# Mutating an antibody Fv against LAMTOR5

The target was the Ragulator complex protein LAMTOR5.

Target sequence: MIRPLTLVCMLCVRMKNPSIVGVLCTDSQGLNLGCRGTLSDEHAGVISVLAQQAAKLTSDPTDIPMVCLESDNGNIMIQKRDGITVAVHKMAS

Starting Fv, numbered sequentially along each chain: VH: QVQLQESGPGLVKPSETLSLTCTVSGGSDDDYEDSWIRQPPGKGLEWIGYIDDDEYTDYNPSLRSRVTISVDTSKNQFSLKLSSVTAADTAVYYCARNTVSDSEDEPAEVIWGQGTMVTVSS VL: DIQMTQSPSSLSASVGDRVTITCQASQDIIKYLNWYQQKPGKAPKLLIYDASSLYTGVPSRFSGSGSGTDFTFTISSLQPEDIATYYCQQAIKLPLTFGLGTKVDIK

Folding the sequences together gives this model.
């Protein structure tokens, strides 16, 4: 666990992977909890909604879906973890 | 073992700039965030801001216009500058380091300096 | 900013007593709340992170619970060395904010 002072420490760890060019954390209300790189405040609401709607596709609360958006600019992977929605933008290798 | 020590003048005149340095000894290759926190005498704690190992900064909006946090890697030091000080800036100033663990089962290490008292007075 | 309301502001208890301190956040902070102990003239020490996780080297008489907006810190059997001021701090959103503290004394 890496967050005794701030949630931002979690985002820093993810940005150390050179393939990752953007990270964002948001709550269930679409509030931006922190972001770096290609993901910014303007993405927080949409990412939160995508995660919420994806969760409706399963009735098993232990089955946590991941939303993967593939495009020419790589992948945006969105998953809800520990009450926070985490989005990671990874460039195609 | 990582240790943090604050240093700087204990007395600063109003309208001048408060300047403090935190010296880090026993540092490691771990990723980290370095924070400044202050505590007025007999009062609670206020987060000032941080700088991380990529030199990314963020500051408390209440102080944003007056605060700069910087790093000098050649000296293993992080610095706080707070401009245009008043008596309200009289406080004990702490630096703290939050390090990142490789293991999700291990908590991040949190280390505080001992604090240094800064008085703003004529 | 997320305001942290801590209660009580002070308390006195006997050695061996169970001590309970509460902390309320102005908005949902899930589980991202820390508890610190501060003795006079010393830096704060982290005791509890993520609402209920005990930090390394902290005695098991300290515990935390809660989620959302309401959190509780407990000392199961107060010891003389536990005389201190205790602070909660939310860790979900910048700026990081602290409660005003609870001063714990021995009767």

All structures and binding effects here were predicted by computation, and none was measured.

## Heavy-chain E to L at position 33; light-chain Y to S at position 32

This mutant was predicted to bind far less avidly than the starting design. Heavy-chain E33 had hydrogen-bonded to the target C9 backbone, while light-chain Y32 had hydrogen-bonded to target R3 and D82 and rested against I84. No reliable pose emerged, perhaps because both footholds were disturbed.

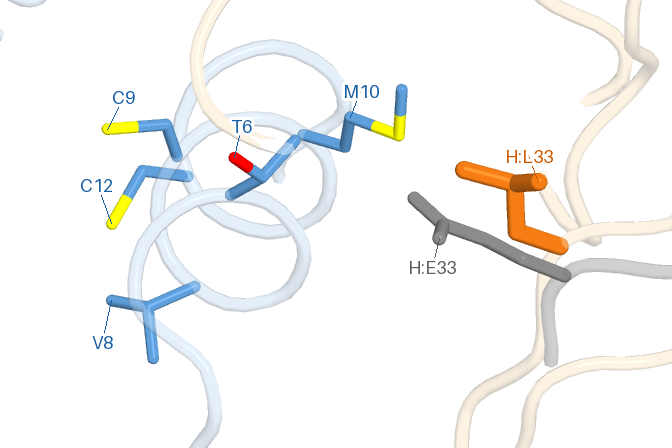
Heavy-chain E (gray) to L (orange) at position 33, with target V8, C9 and C12 (blue). Dashes in these pictures mark polar contacts in a single prediction; a bond that most other predictions lack is treated as absent in the text.

## Light-chain Y to W at position 49 and A to S at position 91

For this pair, the predicted binding verdict was neutral, and the starting design remained the working design. Neither aromatic at light-chain framework position 49 held a steady contact. Light-chain A91 had shared a backbone hydrogen bond with target L7, whereas serine only grazed T6 and L7.

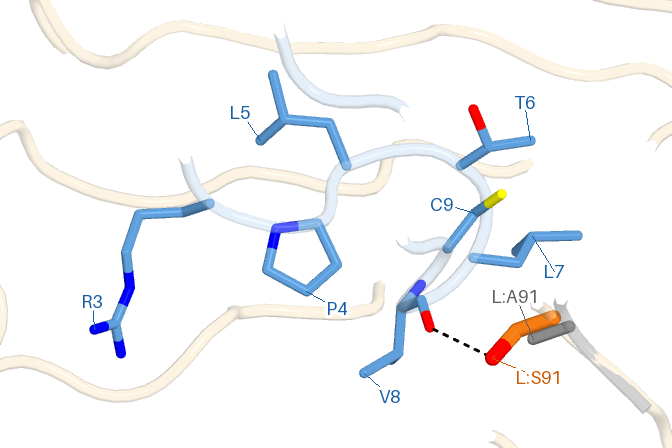
Light-chain A to S at position 91, with target T6 and L7.

## Heavy-chain P to W at position 107; light-chain A to I at position 91

Given these mutations, the variant was expected to roughly equal the working design in binding, and was not kept. Heavy-chain position 107 made no lasting contact either way. Light-chain I91 traded the bond to target L7 for packing against L5, apparently an even exchange.

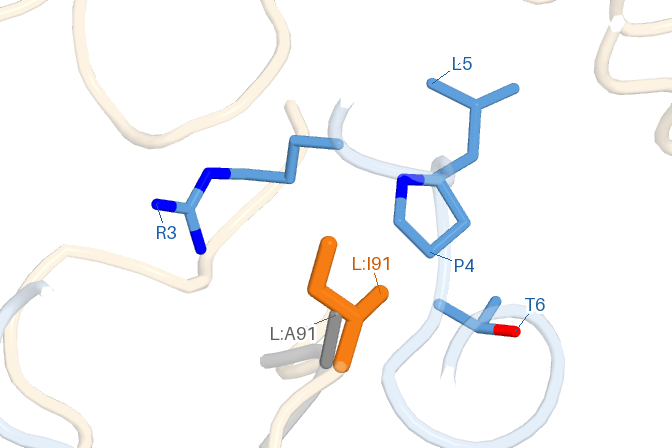
Light-chain A to I at position 91, with target L5 and T6.

## Heavy-chain V to L at position 100 and S to W at position 103; light-chain Y to W at position 32

This triple mutant was predicted to bind far more avidly and became the working design. In CDR-H3, heavy-chain S103 had only brushed target M1, but tryptophan lay against R3, P4, M10, R81 and V86. Heavy-chain L100 added target C12 to valine's contacts with C9 and V13. Light-chain W32 gave up tyrosine's hydrogen bonds and covered target P4, T6, L7 and I84.

The pose shifted, and heavy-chain D102 and E104 formed salt bridges with target R14 and R81, respectively. Larger side chains probably buried more nonpolar surface, though no single mutation could be credited.

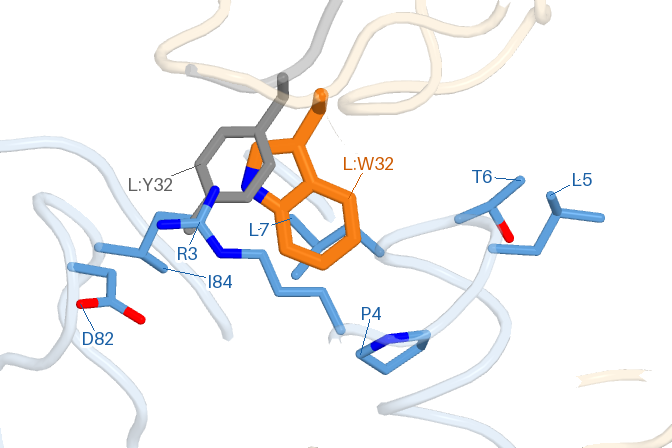
Light-chain Y to W at position 32, with target P4, T6, L7 and I84.

## Heavy-chain Y to L at position 56; light-chain I to V at position 92 and L to I at position 94

Here the computed binding verdict was strongly unfavorable. Heavy-chain Y56 had leaned on target R36, light-chain I92 on target L33, and light-chain L94 on target V8. The variant had no dependable pose, suggesting that shape mattered as well as hydrophobicity.

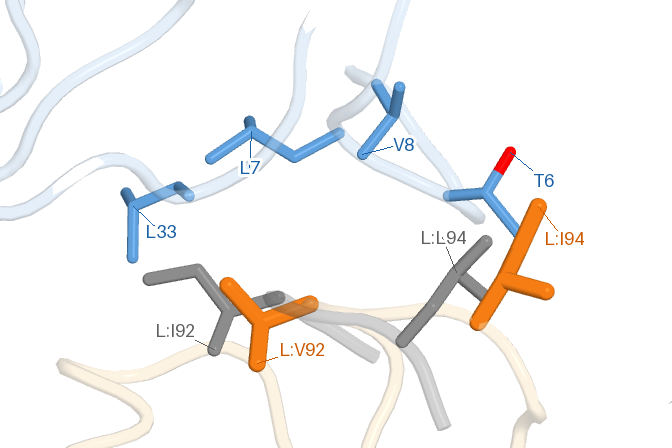
Light-chain I to V at position 92 and L to I at position 94, with target V8 and L33.

## Heavy-chain E to M at position 33 and D to E at position 52

With this pair, the variant was expected to surpass the working design in binding, and both mutations were kept. Heavy-chain E52 in CDR-H2 retained aspartate's salt bridge to target R36 and added one to K16, plus contact with C12. Its extra methylene plausibly let it span both charges. Heavy-chain M33 touched the target only lightly, and its contribution was not isolated.

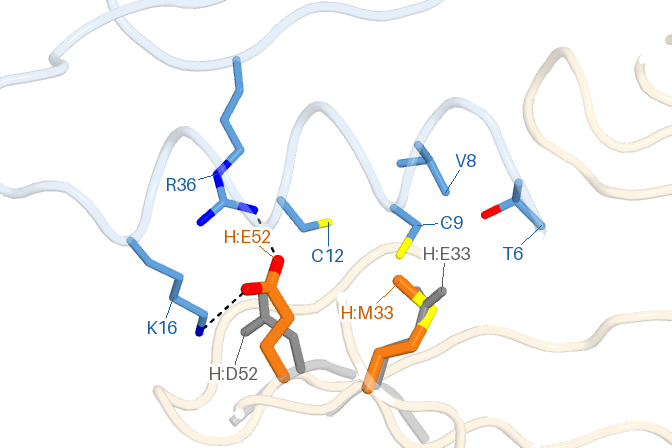
Heavy-chain D to E at position 52 and E to M at position 33, with target C12, K16 and R36.

## Heavy-chain E to D at position 104; light-chain N to L at position 34, D to W at position 50 and S to T at position 53

This mutant was predicted to bind more avidly and became the working design. Heavy-chain D104 kept the salt bridge to target R81 and exchanged contact with M1 for a backbone hydrogen bond to I2. Light-chain L34 replaced a hydrogen bond to target L5 with packing. Light-chain W50 lost the salt bridge to target R3 but lay against R3 and D82, while light-chain T53 made no steady contact. Heavy-chain W103 gained a hydrogen bond to target D82. Together, the new contacts seemingly outweighed the lost ones.

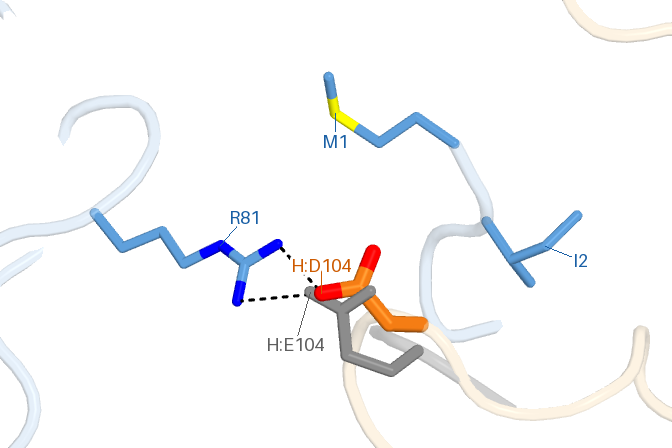
Heavy-chain E to D at position 104, with target M1, I2 and R81.

## Heavy-chain Y to R at position 56 and L to Y at position 100; light-chain Y to R at position 49

For these mutations, the modelled binding verdict was strongly unfavorable. Heavy-chain R56 put a positive charge beside target R36, where tyrosine had packed, probably causing repulsion. Heavy-chain Y100 lost leucine's contacts with target C12 and K16. Light-chain R49 still touched target L5.

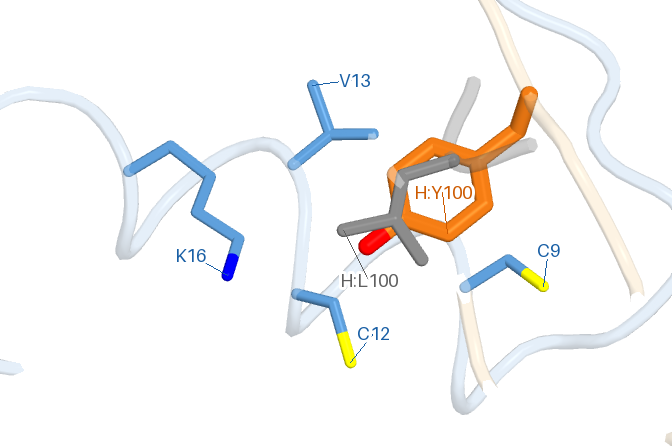
Heavy-chain L to Y at position 100, with target C9, C12, V13 and K16.

## Heavy-chain S to N at position 101 and D to L at position 102

Given this pair, binding was expected to fall far short of the working design's. Heavy-chain S101 had made only glancing contacts, but heavy-chain D102 had formed a salt bridge with target R14, which leucine could not supply. No reliable pose was found.

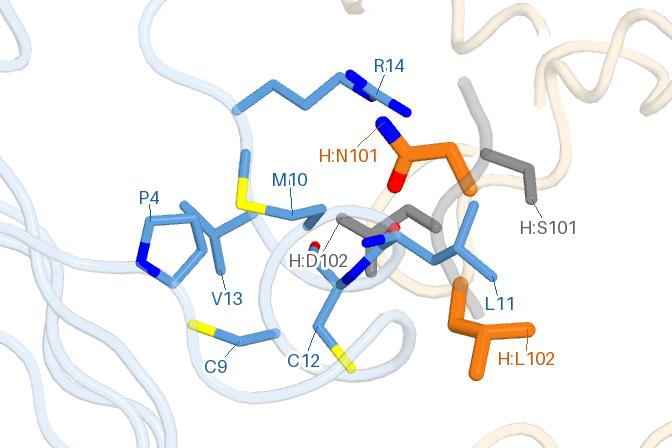
Heavy-chain D to L at position 102 and S to N at position 101, with target V13 and R14.

## Heavy-chain S to D at position 101 and V to I at position 110; light-chain K to S at position 93

This mutant was predicted to bind less avidly than the working design. Heavy-chain I110 still met target L5, and the other two sites remained marginal, explaining little. Elsewhere, heavy-chain M33, N98 and D102 lost packing while other residues gained some.

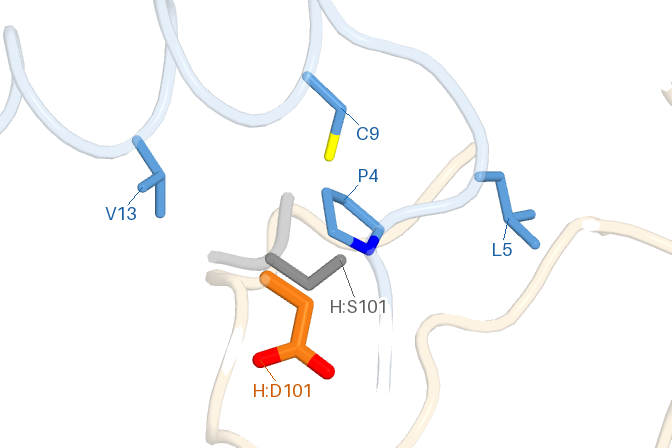
Heavy-chain S to D at position 101, with target P4, C9 and V13.

## Heavy-chain S to Y at position 101 and W to S at position 103

For this pair, the predicted binding verdict was unfavorable. Heavy-chain S103 reached only target I2, in place of tryptophan's broad patch and hydrogen bond. Heavy-chain Y101 met target I2 and V13, but a ring there apparently could not fully compensate.

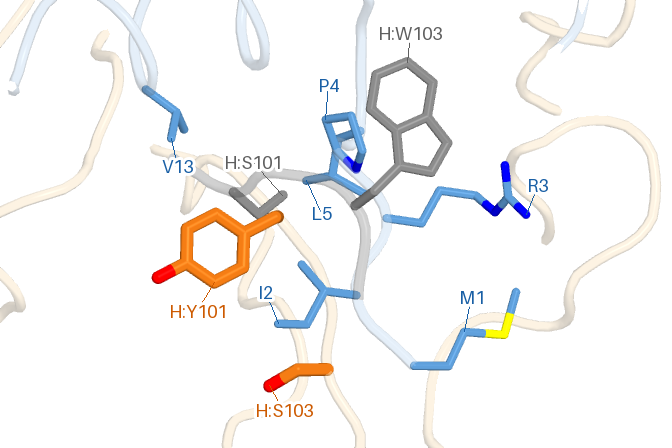
Heavy-chain W to S at position 103 and S to Y at position 101, with target I2 and V13, the old binder overlaid on the new pose.

## Heavy-chain E to R at position 52 and L to K at position 100

With these mutations, the variant was expected to fall far below the working design in binding. Both original residues had contacted target K16, and heavy-chain E52 had also paired with target R36. Repulsion was a likely cause, though no trustworthy pose showed it.

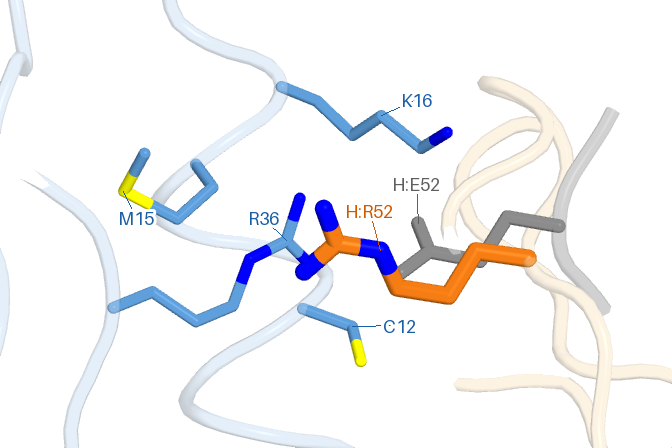
Heavy-chain E to R at position 52, overlaid on the earlier pose, with target K16 and R36.

## Heavy-chain D to L at position 102; light-chain I to V at position 30

This mutant was predicted to bind far less avidly than the working design and had no reliable pose. Light-chain I30 had touched target G83. Heavy-chain L102 again removed the charge partner of target R14, strengthening the case for that salt bridge without isolating it.

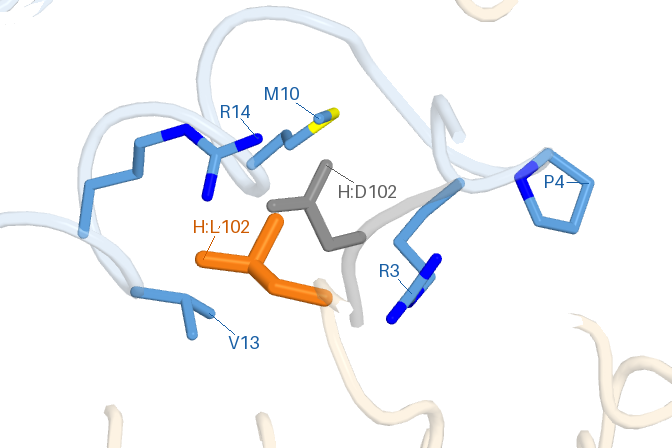
Heavy-chain D to L at position 102, with target V13 and R14.

## Heavy-chain Y to D at position 56 and E to L at position 106; light-chain Y to Q at position 49

Here the computed binding verdict was strongly unfavorable. Heavy-chain Y56 and light-chain Y49 had covered target R36 and L5, respectively, while heavy-chain E106 had skimmed target I2. Losing the rings may have mattered most, but no dependable pose emerged.

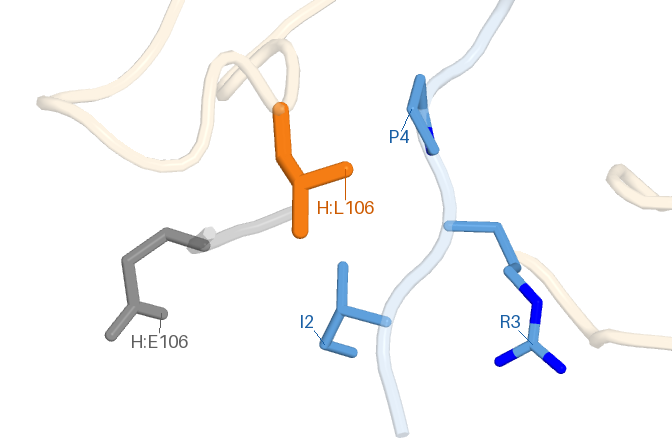
Heavy-chain E to L at position 106, overlaid on the earlier pose, with target I2, R3 and P4.

## Heavy-chain T to F at position 99 and L to F at position 100; light-chain W to R at position 50

Given these mutations, the variant was expected to trail the working design in binding by a wide margin. Heavy-chain F99 found no steady partner, and heavy-chain F100 lost target K16. Light-chain R50 replaced tryptophan's packing with a probably repulsive charge near target R3.

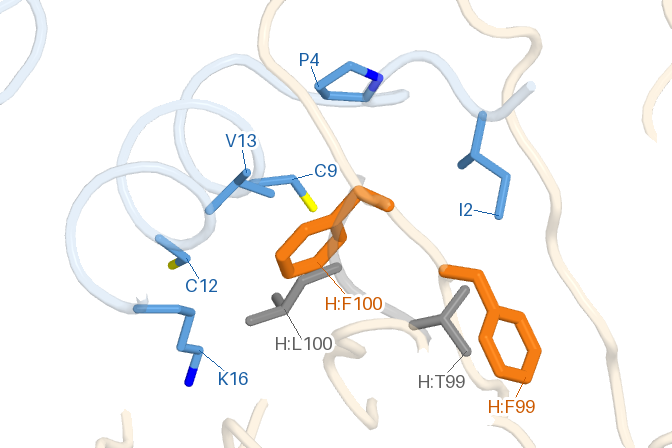
Heavy-chain L to F at position 100 and T to F at position 99, with target C9, V13 and K16.

## Heavy-chain Y to K at position 50 and D to V at position 54

This mutant was predicted to bind far less avidly than the working design. Heavy-chain Y50 had covered target V8 and C12, whereas lysine sat near positively charged R36. Heavy-chain V54 lost the salt bridge to target K16. Both mutations plausibly made CDR-H2 a poorer match for this basic patch.

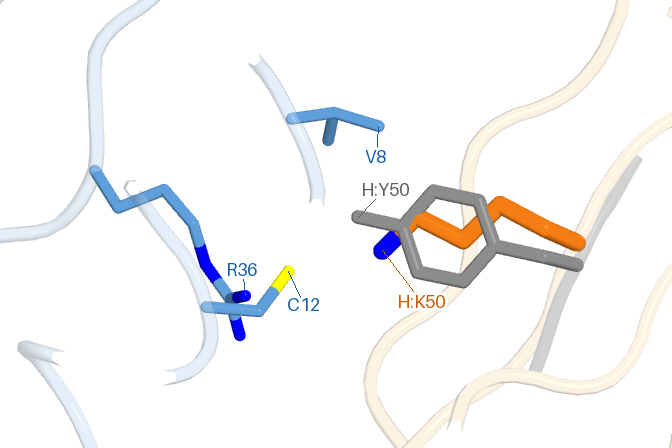
Heavy-chain Y to K at position 50, with target V8, C12 and R36.

## Heavy-chain D to F at position 54; light-chain L to E at position 34, A to R at position 91 and L to F at position 94

For this set, the modelled binding verdict was strongly unfavorable, with no reliable pose. Heavy-chain D54 had paired with target K16, and light-chain L34, A91 and L94 had lined target L5 through V8. That largely nonpolar stretch probably tolerated new charges poorly.

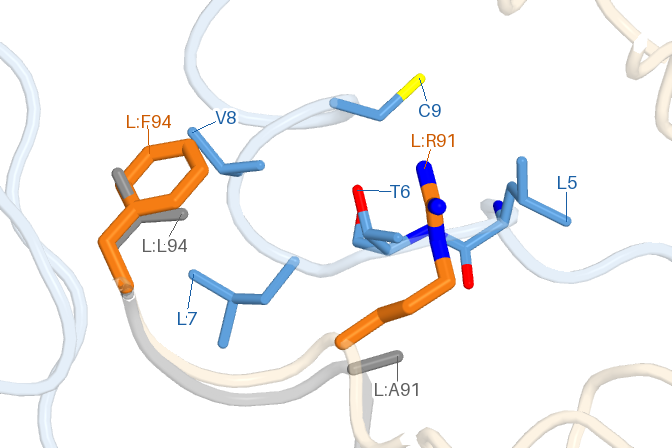
Light-chain A to R at position 91 and L to F at position 94, overlaid on the earlier pose, with target L5 through C9.

## Heavy-chain W to S at position 103; light-chain W to A at position 32 and W to D at position 50

Given these mutations, binding was expected to fall far short of the working design's. The tryptophans had together covered target R3, P4, T6, L7 and the region around D82. Heavy-chain S103 and light-chain A32 held no steady contacts, light-chain D50 only grazed the target, and the pose moved, suggesting that the rings had anchored it.

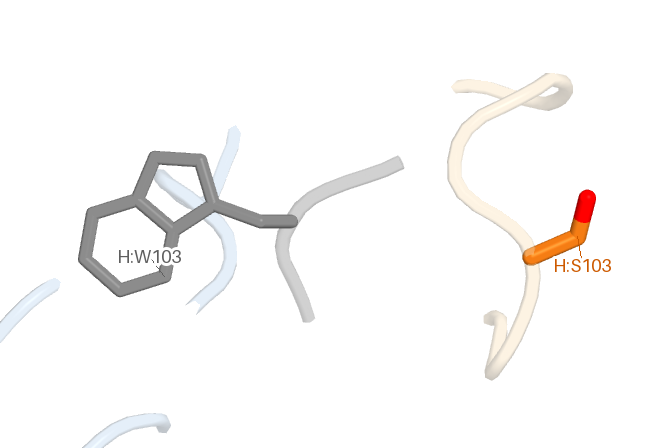
Heavy-chain W to S at position 103, the old binder overlaid on the new pose.

## The final design and what the target wants

The best design combined heavy-chain M33, E52, L100, W103 and D104 with light-chain W32, L34, W50 and T53. It was predicted to bind far better than the start, with a confidently modelled interface.

Final sequence: VH: QVQLQESGPGLVKPSETLSLTCTVSGGSDDDYMDSWIRQPPGKGLEWIGYIEDDEYTDYNPSLRSRVTISVDTSKNQFSLKLSSVTAADTAVYYCARNTLSDWDDEPAEVIWGQGTMVTVSS VL: DIQMTQSPSSLSASVGDRVTITCQASQDIIKWLLWYQQKPGKAPKLLIYWASTLYTGVPSRFSGSGSGTDFTFTISSLQPEDIATYYCQQAIKLPLTFGLGTKVDIK

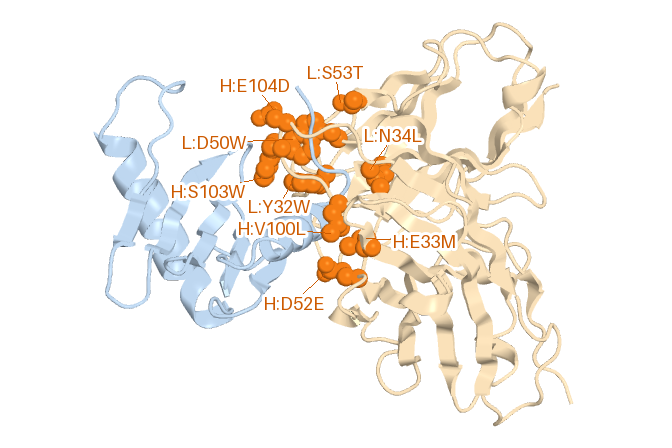
The final complex, with the target pale blue, the binder pale orange and mutated side chains as orange spheres.

The predictions favored broad aromatic packing over the target's N-terminal segment and its R81 to V86 region, supplied by tryptophans at heavy-chain 103 and light-chain 32 and 50. They also favored leucine at heavy-chain 100 against the target's C9 to K16 helix, nonpolar light-chain residues at 34, 92 and 94, and tyrosines at heavy-chain 50 and 56.

Around that packing, the preferred designs met the target's positive charges with acids: heavy-chain 52 to 54 for target K16, with 52 also reaching target R36, heavy-chain 102 for target R14, and heavy-chain 104 for target R81.

The predictions disfavored positive charges near target R3, K16 or R36, removal of the tryptophans or salt bridges, and aromatics at heavy-chain 100. Because mutations always came in groups, these preferences for single positions remained inferences.